Engineer: Which surface of the target, a bacterial VRR-NUC domain-containing protein, does this nanobody cover?

Target: MTEQQIQKEIIKYLESIGAYTIKTIRTNRAGTPDIIACLDGKFIAIEVKRKGNKPTPLQLAKIEQIRASGGIAFIAYSKDDVVKCLSGSF

Starting nanobody: QVKLQQSGGGLVQPGGSLRLSCAASESTSGFAVLGWYRQAPGNQRELVATINIRGITKYADSVKGRFTISRDNAKNTVYLQMNNLEPGDTAVYYCNLEDALYPSEPENYWGQGTQVTVSS

Folding the sequences together gives this model.
């Protein structure tokens, strides 16, 4: 699957559970995660990668900044990664 | 990296209450799951309660209605309120923090353990 196809599946899932989503296109900041969402009053940011690709150091640094500010941020290779992170069935 | 410091255990009579605390050295708001596990002598470690990033809770059947998990993100602390304690609740209780930067391979951090003893 392409990264764009994975992003589309993730956005569809997030919206199905009540999130307001934004797919980032251009921002004033380098390394901004691909998907931003508001769910349950929480700021969620997801960096999407194809299988075999790693996040860049800048992308990881932005995730840490978001987490330090009280947001939720992580790397997703599939919709299933997002489901695992957000579901209550760990 | 993340360090978890537990407190709040001890000796209590049956029917009594205790509140366990687990304070993290870093913000817990970005972590996927916070939880409490317990291990009695001769048994494997078992799940007691979890709370995820959405606030969804899960409890073992043996503690439902008696135990309540909660979190305070401002204090980076997770709590386990234990009411109507029974001798069968005697165990070492461990807090767990699950960091899911990569949700398919989460990293787990464990507290040092807190003894809870319920006896008359």
């Amino acid at each position: 699957m392409t990264e764009q196809q994975i992003q589309k599946e993730i956005i569809k899932y997030l919206e199905s559970i009540g999130a307001y989503t934004i797919k980032t296109i251009r921002t004033n900041r380098a390394g901004t995660p691909d998907i931003i969402a508001c769910l349950d009053g929480k700021f969620i940011a997801i960096e999407v990668k194809r299988k075999g690709n790693k996040p860049t150091p800048l992308q990881l640094a932005k995730i840490e900044q978001i987490r330090a500010s009280g947001g939720i941020a992580f790397i997703a290779y599939s919709k299933d990664d997002v489901v695992k992170c957000l579901s209550g069935s760990f | 990296q993340v360090k978890l410091q537990q407190s709040g255990g001890g000796l209590v009579q049956p029917g009594g209450s205790l509140r366990l605390s687990c304070a993290a050295s870093e913000s817990t708001s970005g972590f996927a799951v916070l939880g409490w596990y317990r291990q009695a002598p001769g048994n494997q470690r078992e799940l007691v309660a979890t709370i995820n990033i959405r606030g969804i809770t899960k409890y073992a059947d043996s503690v439902k209605g008696r135990f309540t998990i909660s979190r305070d993100n401002a204090k980076n602390t997770v709590y386990l309120q234990m009411n109507n304690l029974e001798p069968g609740d005697t165990a070492v209780y461990y807090c767990n923090l699950e960091d899911a930067l990569y949700p398919s391979e989460p990293e787990n951090y464990w507290g040092q353990g807190t003894q809870v003893t319920v006896s008359s």

Analyst: It covers a patch of helices, strands and loops, including the C-terminal tail. All structures and outcomes here come from computation, not experiment. Numbering is sequential along each chain, not an antibody scheme.

The nanobody's CDR1 touches target Gly70 and Phe90, while CDR2 meets target Leu39, Asp40 and the stretch from Cys85 to Ser87. CDR3 lies against the target strand carrying Phe74 and Ile75, and reaches target Arg67 and Asp81. This design is our first template, the best so far, on which mutations are made and judged.

Engineer: With proline 103 to methionine and serine 104 to lysine, is predicted binding up, down or flat?

Analyst: Sharply down. In the template's CDR3, Pro103 rests against target Phe74, Asp81 and Cys85, and Ser104 hydrogen-bonds to that aspartate. With both side chains lengthened, no reliable pose emerges, and the blame cannot be divided.

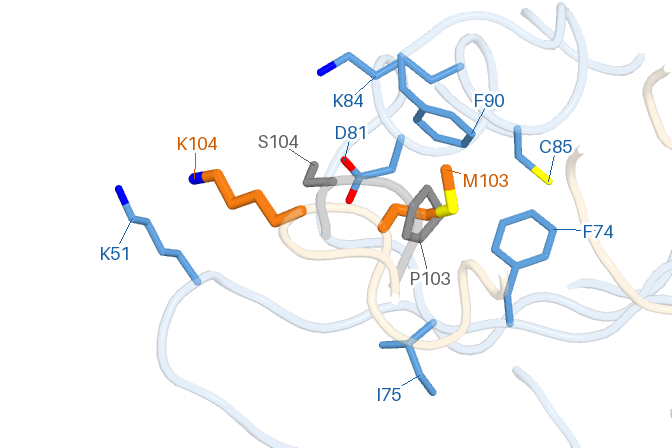
Proline 103 to methionine and serine 104 to lysine near target Phe74, Asp81 and Cys85, with old side chains gray, new ones orange and target residues blue. The close-ups each come from a single predicted structure, whose polar contacts are dashed; the discussion ignores those that don't recur across predictions.

Engineer: Is glycine 30 to histidine predicted to bind more strongly or more weakly?

Analyst: More strongly, so it becomes the template. This CDR1 glycine only grazes target Arg67 and Gly71, whereas histidine packs against the arginine, as nanobody Leu101 now does too. Supplying a side chain probably fills unused space, outweighing contacts lost at target Gly70 and Cys85.

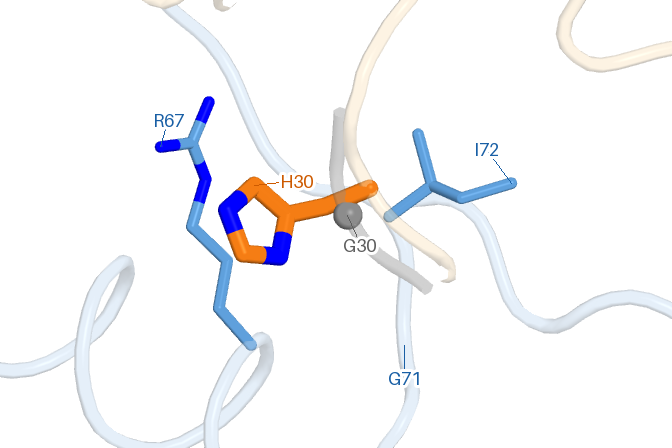
Glycine 30 to histidine beside target Arg67, Gly71 and Ile72.

Engineer: How would tyrosine 102 to leucine change the interaction?

Analyst: It would weaken it, by prediction. The CDR3 tyrosine spans target Pro55, Ile75 and Tyr77, but leucine reaches only Ile75, and nanobody Ser104 loses its hydrogen bond. A broad ring seems to cover this patch better.

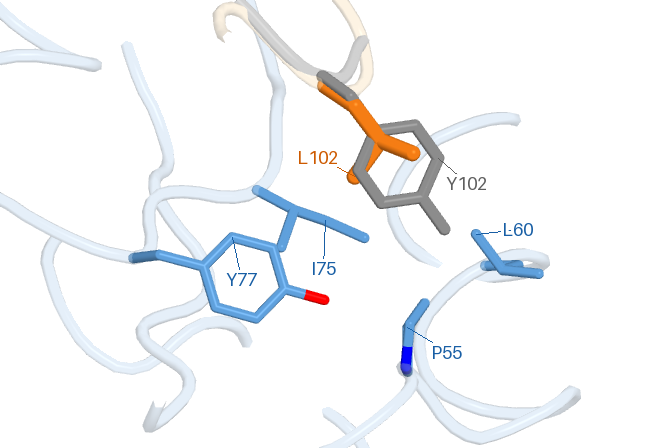
Tyrosine 102 to leucine near target Pro55, Ile75 and Tyr77.

Engineer: Could valine 33 to phenylalanine with leucine 101 to isoleucine boost binding?

Analyst: No, the pair likely reduces it. In CDR1, phenylalanine keeps valine's contact with target Gly88 but loses Phe90. In CDR3, isoleucine retains the backbone hydrogen bond to target Ile75 but stops packing against that residue. Either loss could matter.

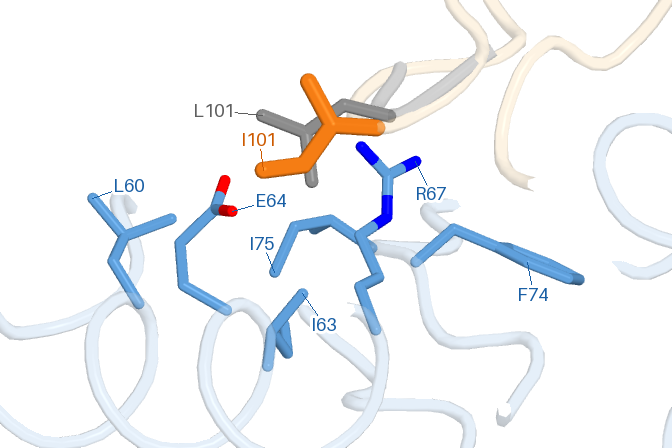
Leucine 101 to isoleucine among target Ile63, Arg67 and Ile75.

Engineer: Is proline 106 to serine expected to enhance affinity, reduce it or leave it alone?

Analyst: To reduce it greatly, with no dependable placement on the target. This CDR3 proline makes no lasting target contact, so contacts don't explain the result. Its rigid ring may hold the loop in shape.

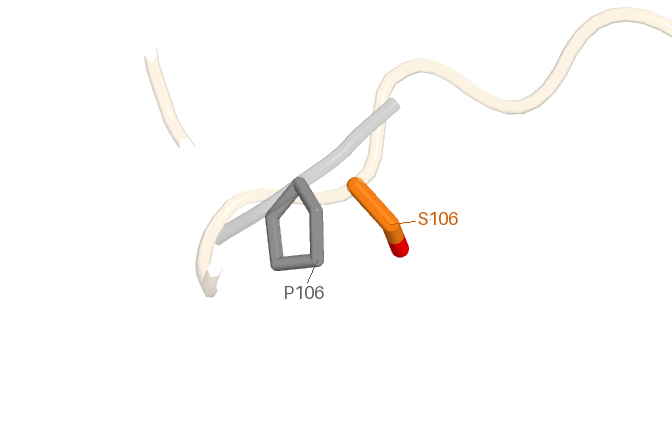
Proline 106 to serine, laid onto the template's pose, with no target residue close enough to draw.

Engineer: Does valine 33 to tryptophan send predicted binding up, down or nowhere?

Analyst: Down. Tryptophan touches target Gly88 and Phe90 just as valine does, but nanobody Asn52 loses its packing against Gly88. As with phenylalanine here, a large ring may sit awkwardly against the target's tail.

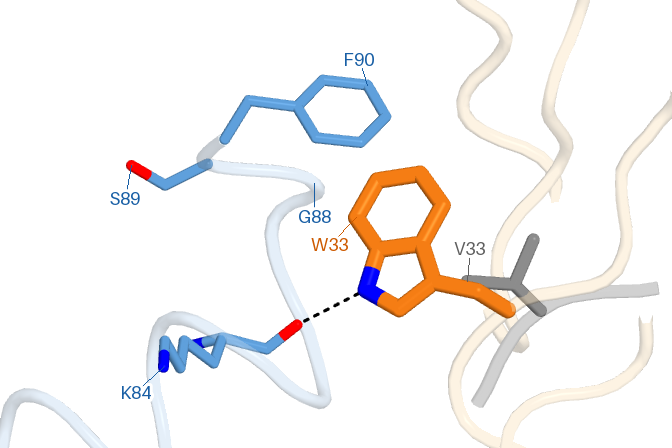
Valine 33 to tryptophan beside target Gly88, Ser89 and Phe90.

Engineer: Take aspartate 99 to lysine with alanine 100 to threonine. Stronger or weaker in the model?

Analyst: Much weaker. Asp99 in CDR3 forms a salt bridge with target Arg67, while lysine finds no stable partner. Threonine, like the alanine before it, hardly meets the target. Reversing the charge beside an arginine is the likelier cause, though this design doesn't isolate it.

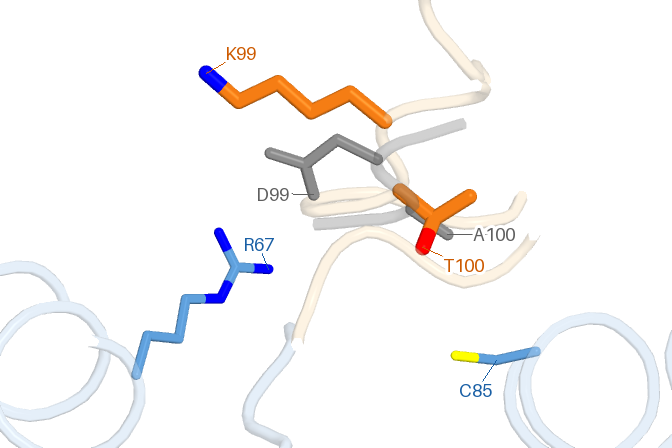
Aspartate 99 to lysine and alanine 100 to threonine near target Arg67 and Cys85.

Engineer: What would leucine 101 to serine do to the interaction?

Analyst: It is predicted to weaken it severely, leaving the pose uncertain. The leucine nestles against target Ile63, Arg67 and Ile75 while its backbone hydrogen-bonds to Ile75. Serine could offer the same backbone, so the missing hydrophobic side chain is probably what matters.

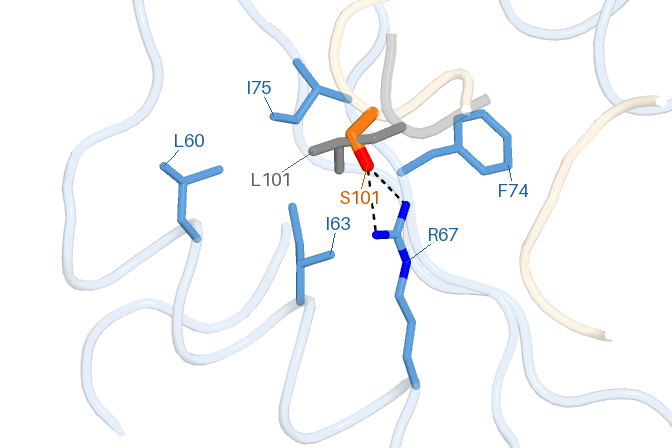
Leucine 101 to serine among target Ile63, Arg67 and Ile75.

Engineer: Might arginine 54 to methionine with proline 103 to tryptophan improve binding?

Analyst: No, predicted binding falls steeply, and no convincing complex forms. Arg54 in CDR2 lies along target Leu39 and Leu86 and pairs with Asp40, a salt bridge methionine cannot make. Tryptophan meanwhile puts bulk where the compact proline sits. Either could be responsible.

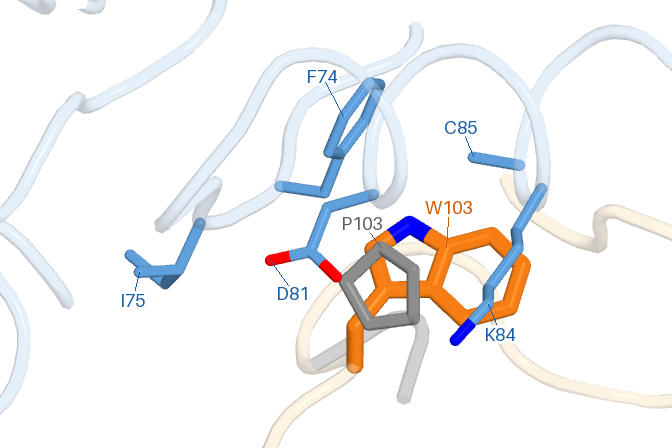
Proline 103 to tryptophan, laid onto the template's pose, near target Phe74, Asp81 and Cys85.

Engineer: How would you categorise serine 29 to alanine?

Analyst: As affinity-enhancing in the prediction, and it is carried forward. In the current template this CDR1 serine only brushes target Gly70 and Ile72, and alanine does the same. The contacts leave the gain unexplained.

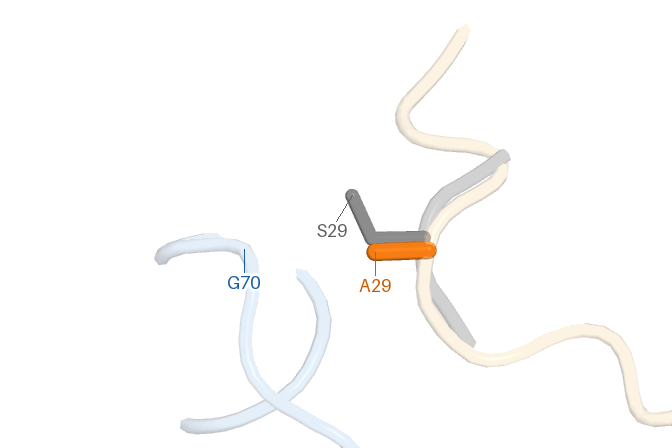
Serine 29 to alanine near target Gly70.

Engineer: After isoleucine 56 to tyrosine and alanine 100 to arginine, is modelled binding up, down or flat?

Analyst: Up, and both join the template. Tyrosine in CDR2 skims target Ser87, where isoleucine has no settled contact. Arginine in CDR3 reaches further than alanine and packs against target Lys84 and Cys85, despite the lysine's like charge. Nanobody Arg54 also gains a backbone hydrogen bond to target Leu86, while some CDR3 contacts fade. Neither mutation can take the credit alone.

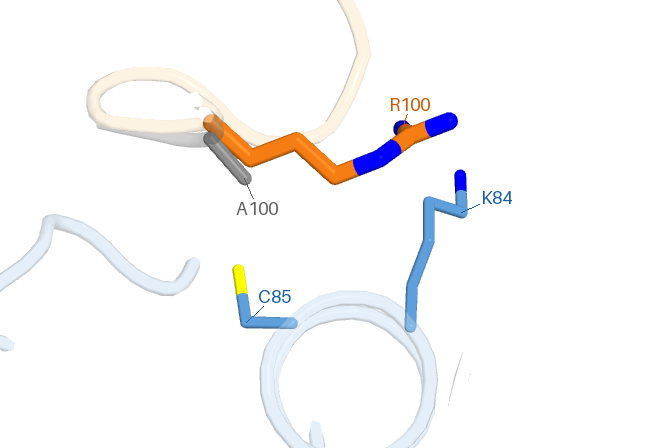
Alanine 100 to arginine beside target Lys84 and Cys85.

Engineer: Stronger or weaker: what is expected of alanine 32 to methionine?

Analyst: Weaker. The CDR1 alanine touches target Cys85, and methionine adds Phe74. Other contacts appear too, but nanobody Asn52 loses its packing on target Ser87, and Arg54 gives up target Ile17 and its new hydrogen bond. The longer side chain may nudge CDR2 out of place.

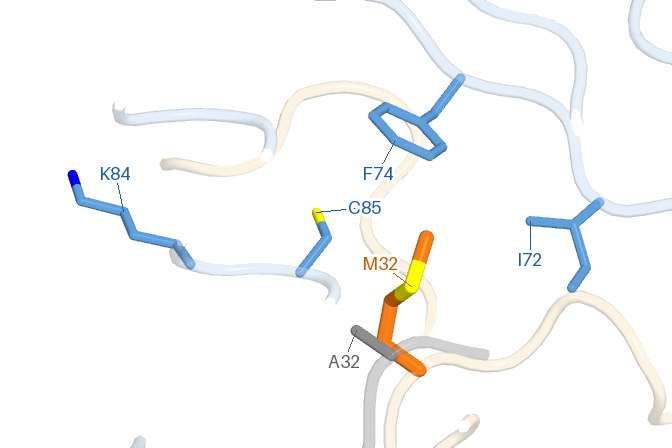
Alanine 32 to methionine near target Phe74 and Cys85.

Engineer: How would glycine 55 to aspartate with arginine 100 to alanine affect the interaction?

Analyst: It likely wouldn't change it, so the template stays. Aspartate gives an uninvolved CDR2 position a salt bridge to target Lys42, while alanine surrenders the packing against target Lys84 and Cys85. A gain and a loss may cancel, or both may be minor.

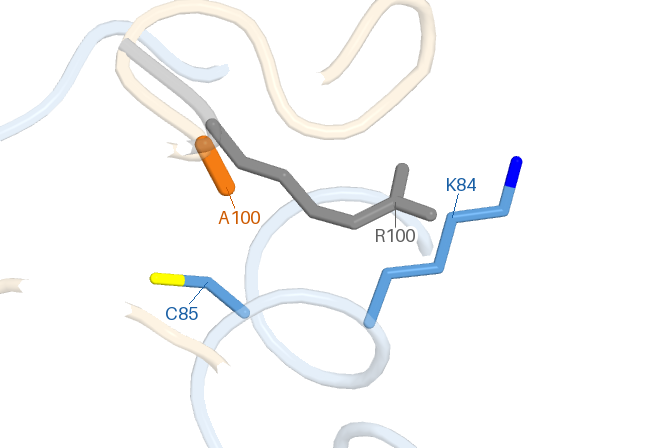
Arginine 100 to alanine beside target Lys84 and Cys85.

Engineer: Could leucine 101 to valine raise affinity?

Analyst: No, it is expected to lower it. Valine keeps the backbone hydrogen bond to target Ile75 and the contact with Arg67, but falls short of Leu60 and Ile63. Together with the isoleucine and serine designs, this suggests the site needs leucine's reach and shape as well as its hydrophobicity.

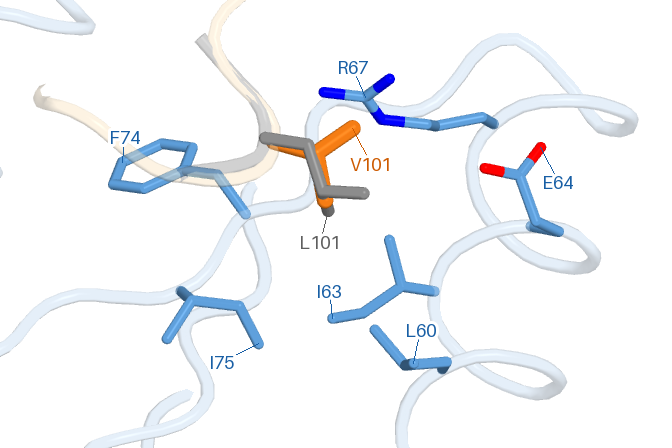
Leucine 101 to valine near target Leu60, Ile63, Arg67 and Ile75.

Engineer: Is proline 103 to arginine enhancing, reducing or neutral for predicted affinity?

Analyst: Strongly reducing, with no trustworthy pose. The proline fits against target Ile75, Asp81 and Cys85, and the nearby aspartate isn't enough to make arginine welcome. This single mutation echoes the methionine and tryptophan designs, suggesting that the position needs proline's compactness or its fixed backbone.

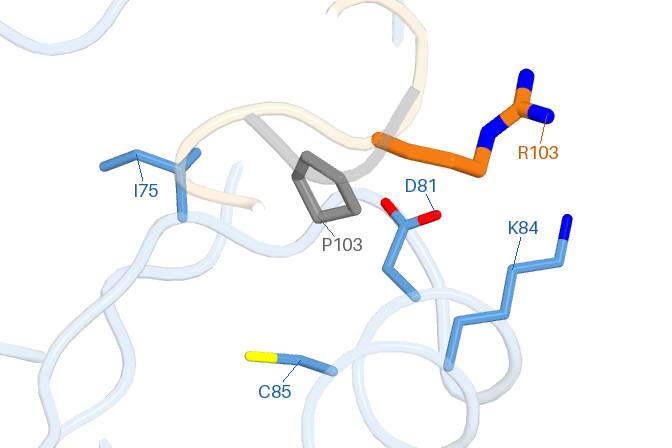
Proline 103 to arginine near target Ile75, Asp81 and Cys85.

Engineer: With alanine 29 to valine and threonine 50 to alanine, does predicted binding rise, fall or hold?

Analyst: It rises, and this becomes the template. Alanine in CDR2 packs against target Phe90, whereas threonine just grazes Ser89. Valine loses even the faint contacts at position 29, but neighbouring His30 trades its packing on target Arg67 for hydrogen bonds to the backbone of Arg67 and Gly71. The loops may settle more snugly, though the mutations' shares are unknown.

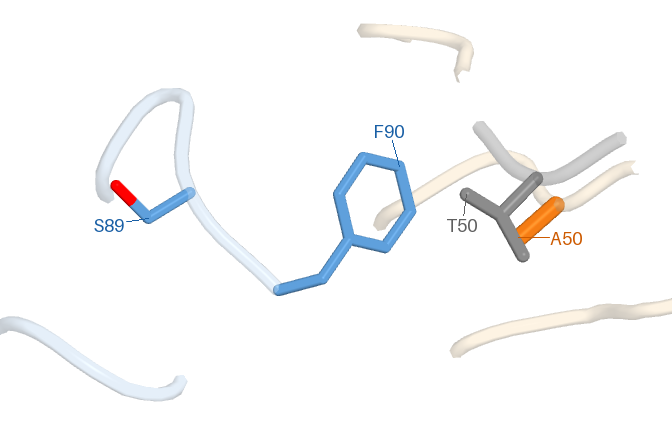
Threonine 50 to alanine beside target Ser89 and Phe90.

Engineer: Does tyrosine 56 to phenylalanine come out stronger or weaker?

Analyst: Neither; predicted binding is about equal, and tyrosine stays. Both rings lie against target Gly88, so the hydroxyl appears to contribute little.

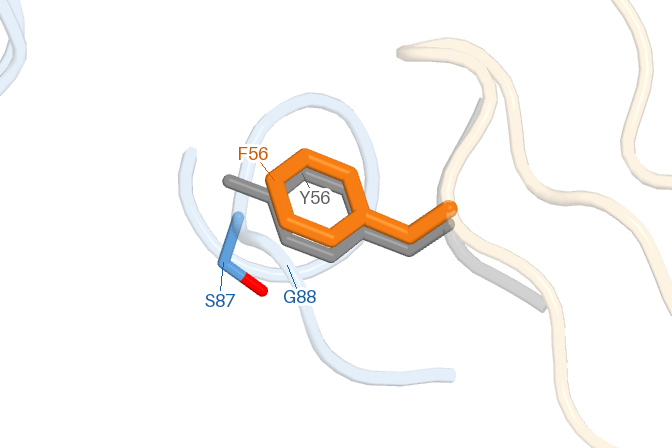
Tyrosine 56 to phenylalanine near target Ser87 and Gly88.

Engineer: How would serine 27 to phenylalanine with serine 104 to arginine alter the interaction?

Analyst: The prediction hardly moves, so neither is kept. In CDR1, phenylalanine replaces a glancing contact with target Arg67 by packing on Ala68 and Gly70. Arginine swaps serine's hydrogen bonds to target Asp81 and Lys84 for a salt bridge to Asp81, and nanobody Tyr102 slips off target Tyr77. The gains may simply offset the losses.

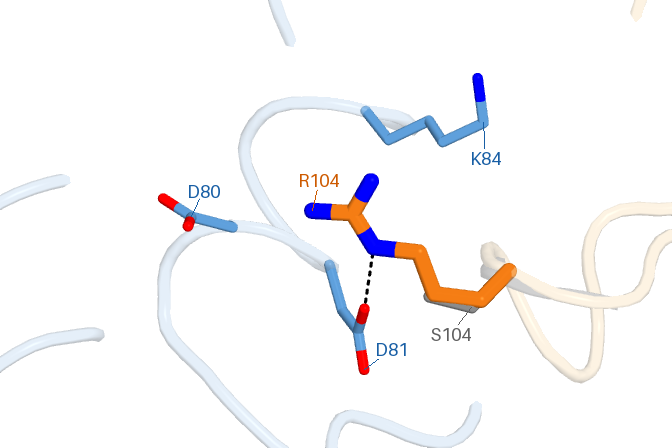
Serine 104 to arginine near target Asp80, Asp81 and Lys84.

Engineer: Could asparagine 52 to serine with arginine 100 to alanine strengthen binding?

Analyst: No, they likely weaken it. Asn52 in CDR2 hydrogen-bonds to the backbone of target Ser87, Gly88 and Ser89, while the shorter serine keeps only the packing against Phe90. Alanine loses arginine's hydrogen bond to the backbone of target Lys84 and its contact with Cys85. Since the earlier design restoring this alanine holds level, I suspect the asparagine, but neither design isolates a cause.

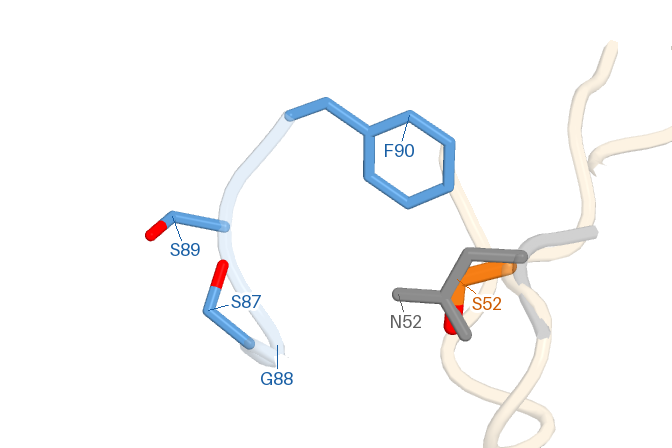
Asparagine 52 to serine beside target Ser87, Gly88, Ser89 and Phe90.

Engineer: Which design is best overall?

Analyst: The one carrying serine 29 to valine, glycine 30 to histidine, threonine 50 to alanine, isoleucine 56 to tyrosine and alanine 100 to arginine. Its predicted binding is far better than the starting nanobody's, and its interface is modelled with confidence.

Final nanobody: QVKLQQSGGGLVQPGGSLRLSCAASESTVHFAVLGWYRQAPGNQRELVAAINIRGYTKYADSVKGRFTISRDNAKNTVYLQMNNLEPGDTAVYYCNLEDRLYPSEPENYWGQGTQVTVSS

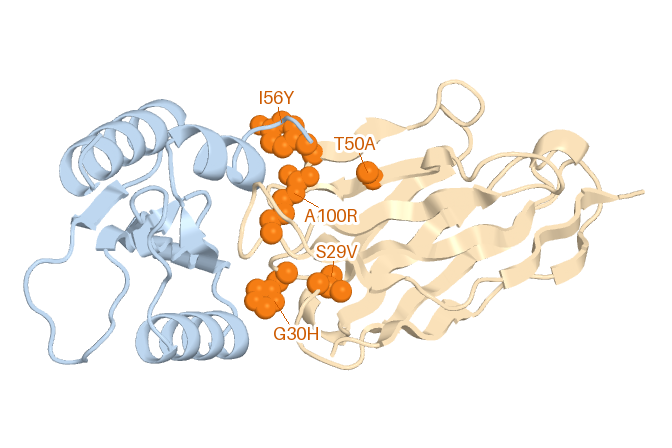
The final complex, with the target pale blue, the nanobody pale orange and side chains that differ from the start as orange spheres.

Engineer: So what does this target want from a binder?

Analyst: The predictions favor a CDR3 that fits closely around target Ile75. That means leucine at 101 to reach target Ile63, a broad ring at 102 across target Pro55 and Tyr77, and proline at 103 against the helix bearing Asp81 and Cys85. Proline at 106 seems to support the loop. Designs that remove the salt bridges from nanobody Asp99 to target Arg67, or nanobody Arg54 to target Asp40, fare badly, although each carries a second mutation.

Around that core, they favor side chains that bond to exposed target backbone: His30 near Arg67 and Gly71, Asn52 along the tail and, less certainly, Arg100 at Lys84. Small residues at nanobody positions 33 and 50 appear to suit target Phe90, and either tyrosine or phenylalanine serves at 56.

They argue against added bulk at nanobody positions 32, 33 and 103, a shorter or polar residue at 101, and losing the ring at 102 or the proline at 106. A new contact is no assurance of better predicted binding when existing ones are lost along the way.